Sequence changes in a minibinder against a nucleotidyltransferase domain protein from Kingella negevensis

The target is the polymerase beta nucleotidyltransferase domain-containing protein from Kingella negevensis, and the binder is a 72-residue minibinder.

Target sequence: MIDLTETHYHIVQAILSRYLPPHYRAWAFGSRVKGTTRQYSDLNLAIISKTPLDLTTLTLLENAFSDSDLPFIVDIVDWASCDRVFQQIIQQNYQEIPF

Starting binder sequence, the first reference: KPRNPLTFFRAGQWAVQQGITADEVLARLREILGGLTPREERIVREAVEIWKKQPDPGGKASEIMREWLRRQ

Backbone model:
Amino acid sequence: MIDLTETHYHIVQAILSRYLPPHYRAWAFGSRVKGTTRQYSDLNLAIISKTPLDLTTLTLLENAFSDSDLPFIVDIVDWASCDRVFQQIIQQNYQEIPF
Amino acid sequence: KPRNPLTFFRAGQWAVQQGITADEVLARLREILGGLTPREERIVREAVEIWKKQPDPGGKASEIMREWLRRQ
Repeated sequence: MIDLTETHYHIVQAILSRYLPPHYRAWAFGSRVKGTTRQYSDLNLAIISKTPLDLTTLTLLENAFSDSDLPFIVDIVDWASCDRVFQQIIQQNYQEIPF
Repeated sequence: KPRNPLTFFRAGQWAVQQGITADEVLARLREILGGLTPREERIVREAVEIWKKQPDPGGKASEIMREWLRRQ
């Protein structure tokens, strides 16, 4: 379970669907998944693929979240650029956002 | 509405990971976004210098970004 309202969840899904190619996956992790959310806590969102995000996709995705009605920052993590230790931390406690 | 400054801080990280200069990533960002403010340019240049000192940040990346954001 991800600590997001239905409205915020749909905004996230719409942005992901618009900008990510279909082979990508998105995993929420951190406080909104652990149940330690404070009001306006960041949403930590790992973008899952075998290859790193290119600059165009990363930039447009970040800009879309910034322009949205979301009241919190979305912290994008490029999974393919993470070291193995951080990948393992994310893998221990995440919720996928289908889009 | 001003863009999220983390967009530009992360672009600096991306530049370091790709082994390209601040000027090169700035040119790309201007094409993608249709221009940059002077503040956005300063953020990318500062970010490149910060991330060069953290070549493998791992789980520290979020902490580095939050610490930087606090100083803005």

All structures and binding outcomes described here are computed from models, and none has been tested by experiment.

The first design carries R3L + N4F + R10V + I32A, and it strongly underperforms the reference in silico. In the reference, R10 on the binder's helix 1 forms salt bridges with target E62 and D75, and its side chain hydrogen-bonds to the backbone of I76. N4 uses its own backbone to hydrogen-bond to S66, while I32 on helix 2 packs against L55, T56, T59 and L60. The model finds no reliable placement for the new binder. Valine has no charge to offer the two acids, and alanine is smaller than isoleucine, which may contribute, but the four changes cannot be separated. The reference stays.

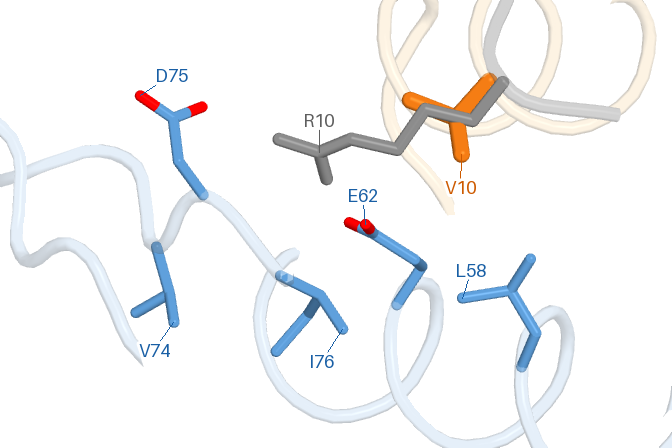
R10V laid onto the pose of the starting design, with target residues L58, E62, V74, D75 and I76; the old side chain is gray, the new one orange and the target's residues blue. The close-ups each come from a single predicted structure, whose polar contacts are dashed; the text follows the consensus of the predictions, so the two can differ.

The second design combines R10Y + R66S and is predicted to impair binding. Y10 now packs on target L58, and the contacts of R10 with E62, D75 and I76 are gone. On helix 4, R66 had formed salt bridges with D42 and D75, whereas S66 of the binder has no lasting contact. Both mutations remove a positive charge facing acidic target residues, a likely reason for the loss. The reference is unchanged.

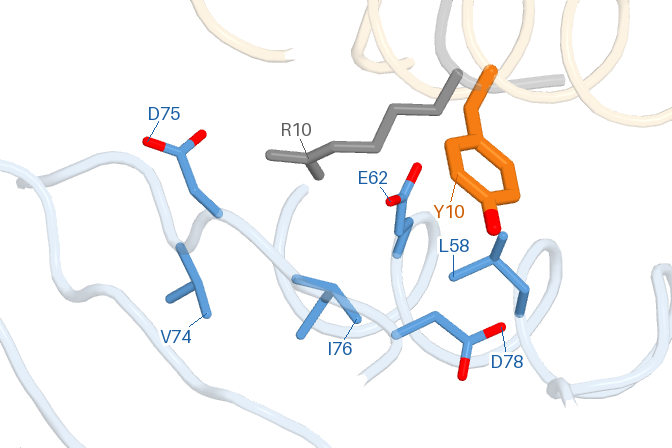
R10Y, with target residues L58, E62, V74, D75, I76 and D78.

The third design pairs T7K on helix 1 with V25L on helix 2, and the calculation disfavors it heavily. T7 packs on target E62 in the reference, and V25 makes only slight contact with L55. Lysine could in principle attract the acidic E62, yet the modelled complex no longer has a dependable arrangement. The contacts do not show which mutation is responsible, and neither is kept.

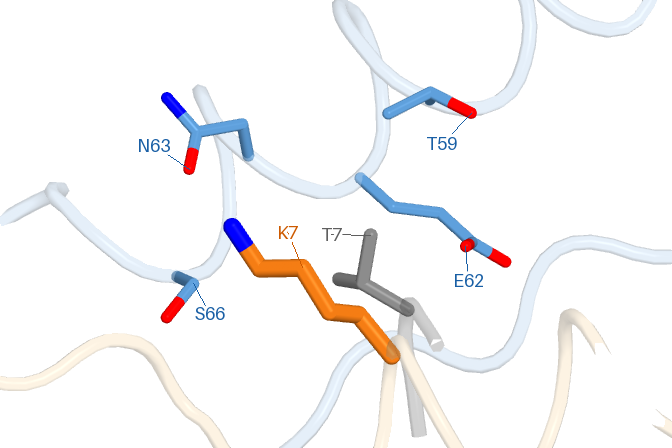
T7K, with target residues T59, E62, N63 and S66.

The fourth design has one mutation, A11G on helix 1, and is computed to be highly unfavorable. A11 only grazes target L55, so the lost contact is small, but the docked pose can no longer be trusted. Glycine is more flexible than alanine and tends to weaken helices, which may matter more here than the missing methyl group. The reference keeps A11.

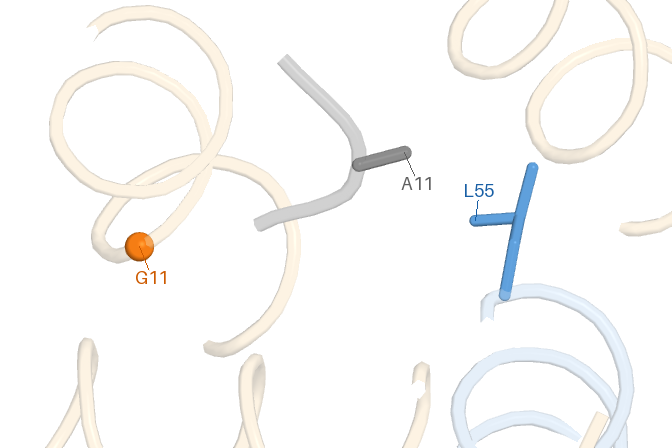
A11G laid onto the pose of the earlier design, with target residue L55.

The fifth design makes R28Q + L29Q + I32M on helix 2 and G59A on helix 4. Its modelled interaction is much weaker. In the reference, R28 packs on target L55, L29 on L55 and T59, and I32 on L55, T56, T59 and L60; G59 lies near D83 and F86 with little contact. No convincing interface survives the four mutations. Exchanging L29 for a polar side chain probably costs hydrophobic contact, though its share of the loss is unknown. The reference stands.

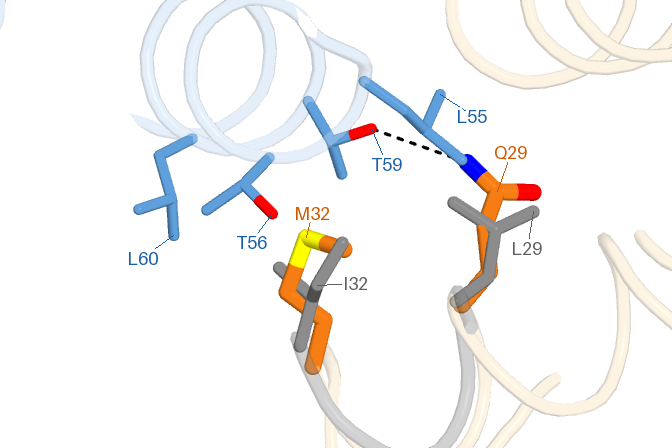
I32M and L29Q, with target residues L55, T56, T59 and L60.

The sixth design, P2A + I32M, also falls far short of the reference in silico. P2 makes slight contact with target S66 and I32 packs on the L55 to L60 stretch, but with both replaced the model offers no placement to rely on. Methionine is hydrophobic too, so polarity cannot be the explanation at position 32; its different shape might be, if that mutation is the cause. Neither change is carried forward.

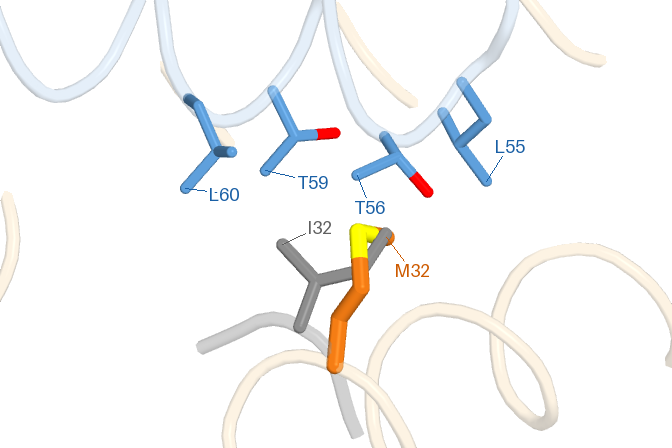
I32M, with target residues L55, T56, T59 and L60.

The seventh design, R10N + M65F, outperforms the reference in silico. N10 gives up the salt bridges with target E62 and D75 but still packs on E62 and hydrogen-bonds to it. F65, on helix 4, has no steady target contact, as was true of M65. Elsewhere, binder Q17 gains a hydrogen bond to S81, while R66 loses its salt bridge with D75. The contacts do not clearly account for the improvement, nor do they divide it between the two mutations. Both enter the new reference.

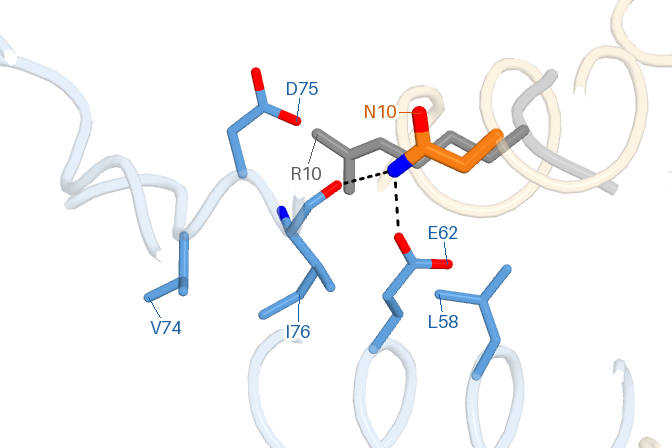
R10N, with target residues L58, E62, V74, D75 and I76.

The eighth design introduces R3A + A11I + L29E + D56Q and is predicted to impair binding. I11 packs on target L55, L58 and T59, more than A11 did, and Q56 removes a negative charge that had sat near D83. Against this, E29 gives up the packing of L29 on L55, keeping T59 and adding a hydrogen bond to it. The pose also shifts, and the hydrogen bonds from K1 to the backbone of S66 and from Q17 to S81 disappear. Trading a hydrophobic side chain for a charged one beside L55 may be part of the cost. The reference does not change.

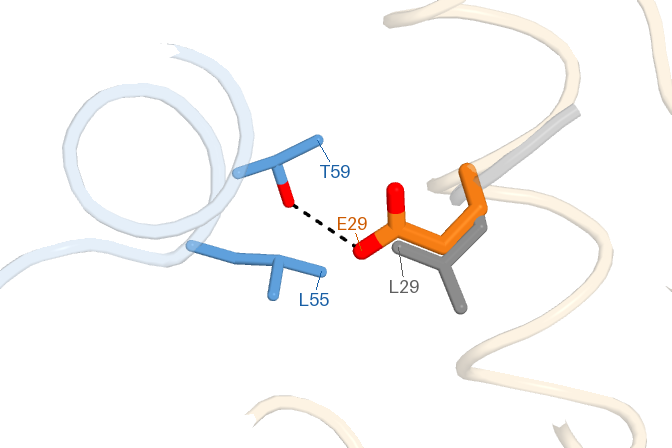
L29E, with target residues L55 and T59.

The ninth design, L6R + L33F, is disfavored by the calculation. R6 replaces the packing of L6 on target D75 with a salt bridge, and F33 still packs on T59 and N63, as L33 did. However, I32 loses its packing on T59, and the hydrogen bonds of K1 to S66 and Q17 to S81 are lost. The new charge pair evidently does not offset the whole change, although the contacts cannot say which mutation does the harm. L6 and L33 remain in the reference.

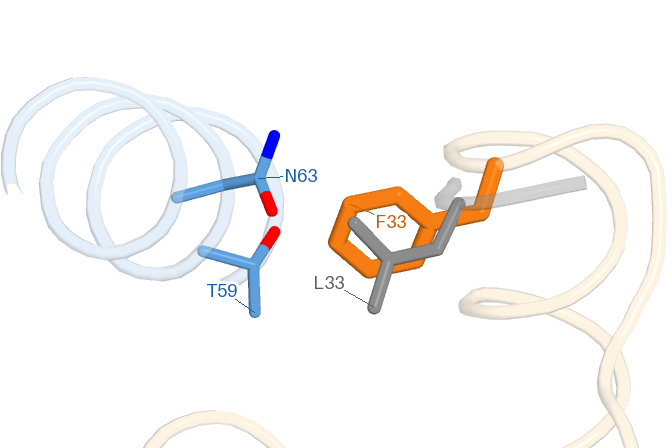
L33F, with target residues T59 and N63.

The tenth design, N4D + L6K + I32K + P57W, is computed to be far less favorable than the reference. N4, L6 and I32 contact target S66, D75 and the L55 to L60 stretch respectively, and P57 packs on C82 and F86. With all four replaced, the binder has no credible docked position. Placing a charged lysine where I32 meets L55 and L60 is a plausible source of trouble, but it is not isolated. The reference is retained.

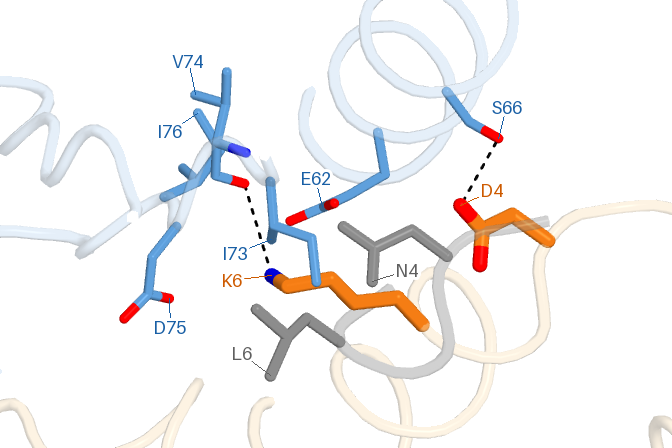
L6K and N4D, with target residues E62, S66, I73, V74, D75 and I76.

The eleventh design carries T7I alone, and its modelled interaction gets much stronger. T7 packs on target E62; I7 does so too and also reaches N63. Isoleucine is larger and more hydrophobic than threonine, so the added packing is a likely contributor. As the only mutation, T7I accounts for the whole predicted gain, and it joins the reference.

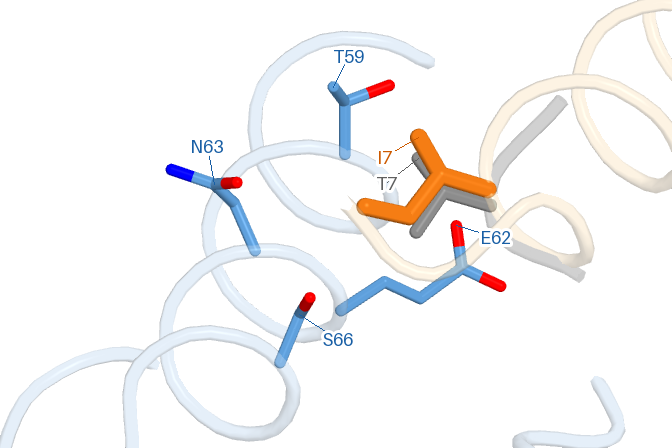
T7I, with target residues T59, E62, N63 and S66.

The twelfth design, P2E + R3G + L6K + Q17T, underperforms by a wide margin in silico. K6 adds a salt bridge to the existing packing on target D75, and W14 gains packing on D54. Yet E2, G3 and T17 hold no steady contact, and the terminal loop loses the hydrogen bonds of K1 to the backbones of S66 and S68 and that of N4's backbone to S66. Loss of this polar anchoring probably outweighs the new charge pair. None of the four mutations is kept.

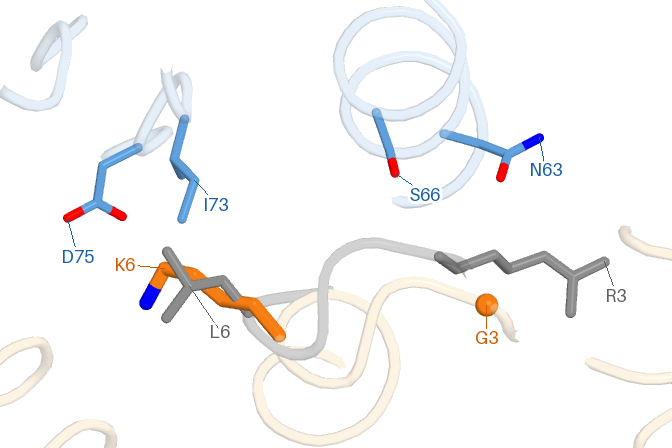
L6K and R3G, with target residues N63, S66, I73 and D75.

The thirteenth design changes two neighbors on helix 2, I32M + L33E, and is predicted to impair binding severely. I32 packs on target L55, T56, T59 and L60, and L33 on T59 and N63. After the mutations no trustworthy pose remains. A charged glutamate in place of the hydrophobic L33 may be poorly suited to this packed region, though I32M changes at the same time. The reference holds.

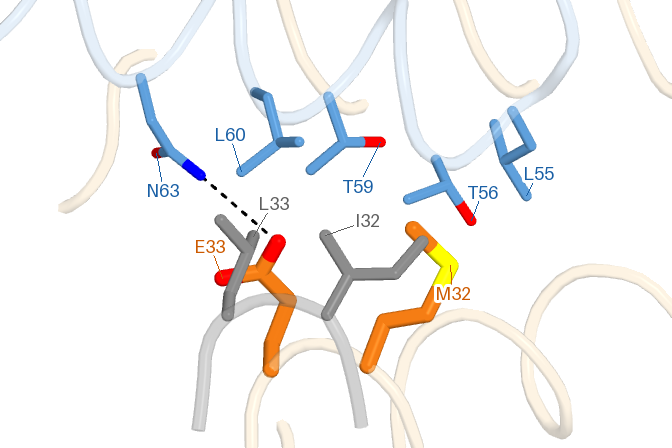
I32M and L33E, with target residues L55, T56, T59, L60 and N63.

The fourteenth design, N4L + L33V, is computed to be unfavorable. L4 packs on target S66 but no longer makes the backbone hydrogen bond to it. V33 has only light contact with T59, where L33 packed on both T59 and N63. W14 gains packing on D54, which does not make up the difference. Valine is shorter than leucine, which fits the reduced contact. Neither mutation is adopted.

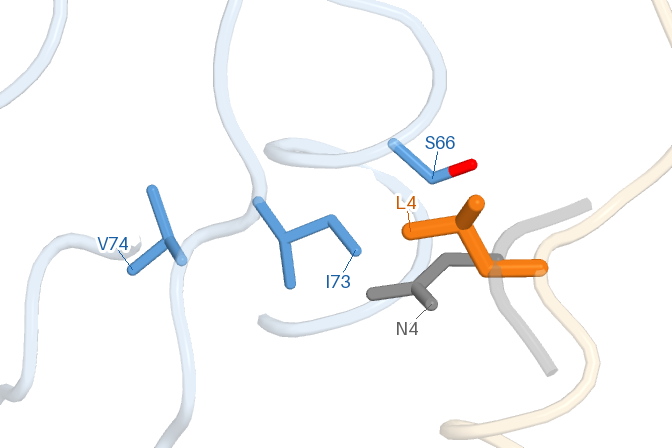
N4L, with target residues S66, I73 and V74.

The fifteenth design, L6N + W14Y + P57S + G59A, is favored by the calculation. N6 keeps its packing on target D75 and adds hydrogen bonds to E62 and to the backbone of I76. Y14 packs on D54 and L55, while the hydrogen bond from W14 to the backbone of L53 goes. S57 still makes slight contact with D83, and A59, like G59, makes none that lasts. N4 gains hydrogen bonds to D75 and the backbone of V74, and N10 gains one to the backbone of I76. This richer polar network is a reasonable explanation, but the gain belongs to the four mutations together. All become part of the reference.

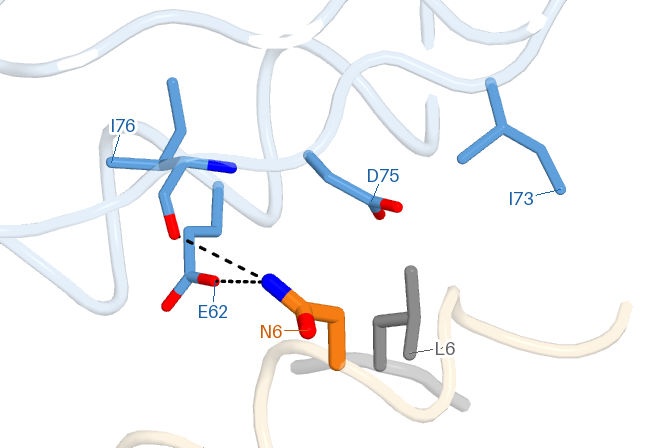
L6N, with target residues E62, I73, D75 and I76.

The sixteenth design, Y14Q + L29A, is strongly disfavored by the calculation. Y14 packs on target D54 and L55, and L29 on L55 and T59; with both replaced, the model gives no secure binding arrangement. Both mutations remove bulk or aromatic surface next to L55, a likely reason for the loss. The reference keeps Y14 and L29.

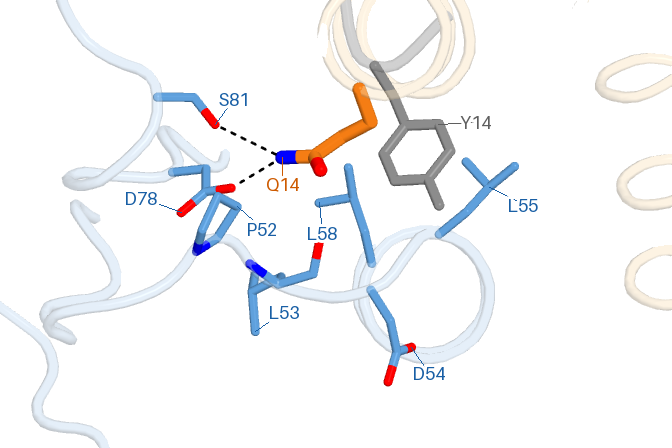
Y14Q, with target residues P52, L53, D54, L55, L58, D78 and S81.

The overall best is therefore the fifteenth design, which differs from the start by L6N + T7I + R10N + W14Y + P57S + G59A + M65F and is predicted to bind far better than it.

Final binder sequence: KPRNPNIFFNAGQYAVQQGITADEVLARLREILGGLTPREERIVREAVEIWKKQPDSGAKASEIFREWLRRQ

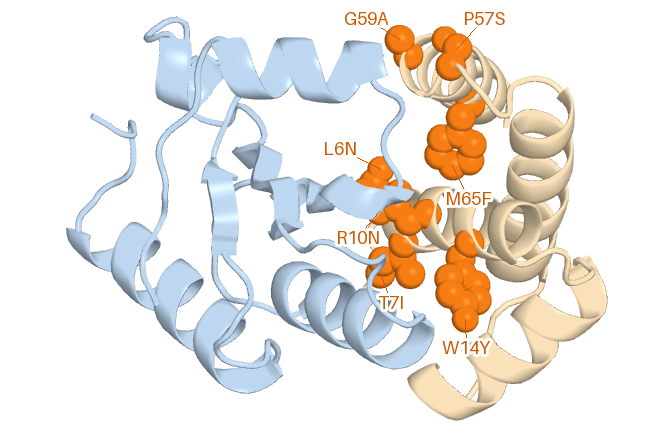
The whole final complex, with the target pale blue, the binder pale orange and the side chains that differ from the start shown as orange spheres.

Taken together, the predictions favor a binder with two kinds of surface for this target. Helix 2 supplies the hydrophobic one: L29, I32 and L33 pack along target L55, T56, T59, L60 and N63. Every design that altered any of them lost ground, including those with hydrophobic replacements, so the predictions favor leaving them alone, although each was changed only alongside other mutations. Position 14 on helix 1 seems to want an aromatic residue against D54 and L55.

The polar surface faces E62, D75 and I76. Asparagine at binder positions 6 and 10 appears in the improved designs, whereas arginine or lysine at position 6 did not help despite a salt bridge with D75 in two of the three cases. Charge attraction alone is thus a poor guide here. N4 and its neighbors in the terminal loop add hydrogen bonds around S66, and Q17 adds them at S81; designs that disturbed N4 or Q17 did worse, again in combination.

The clearest lessons come from the mutations tried alone. Position 7, beside E62 and N63, favors isoleucine over threonine, and position 11 should not be glycine. What to avoid, on these predictions, is polar or charged residues in the helix 2 packing surface, and glycine in the middle of helix 1.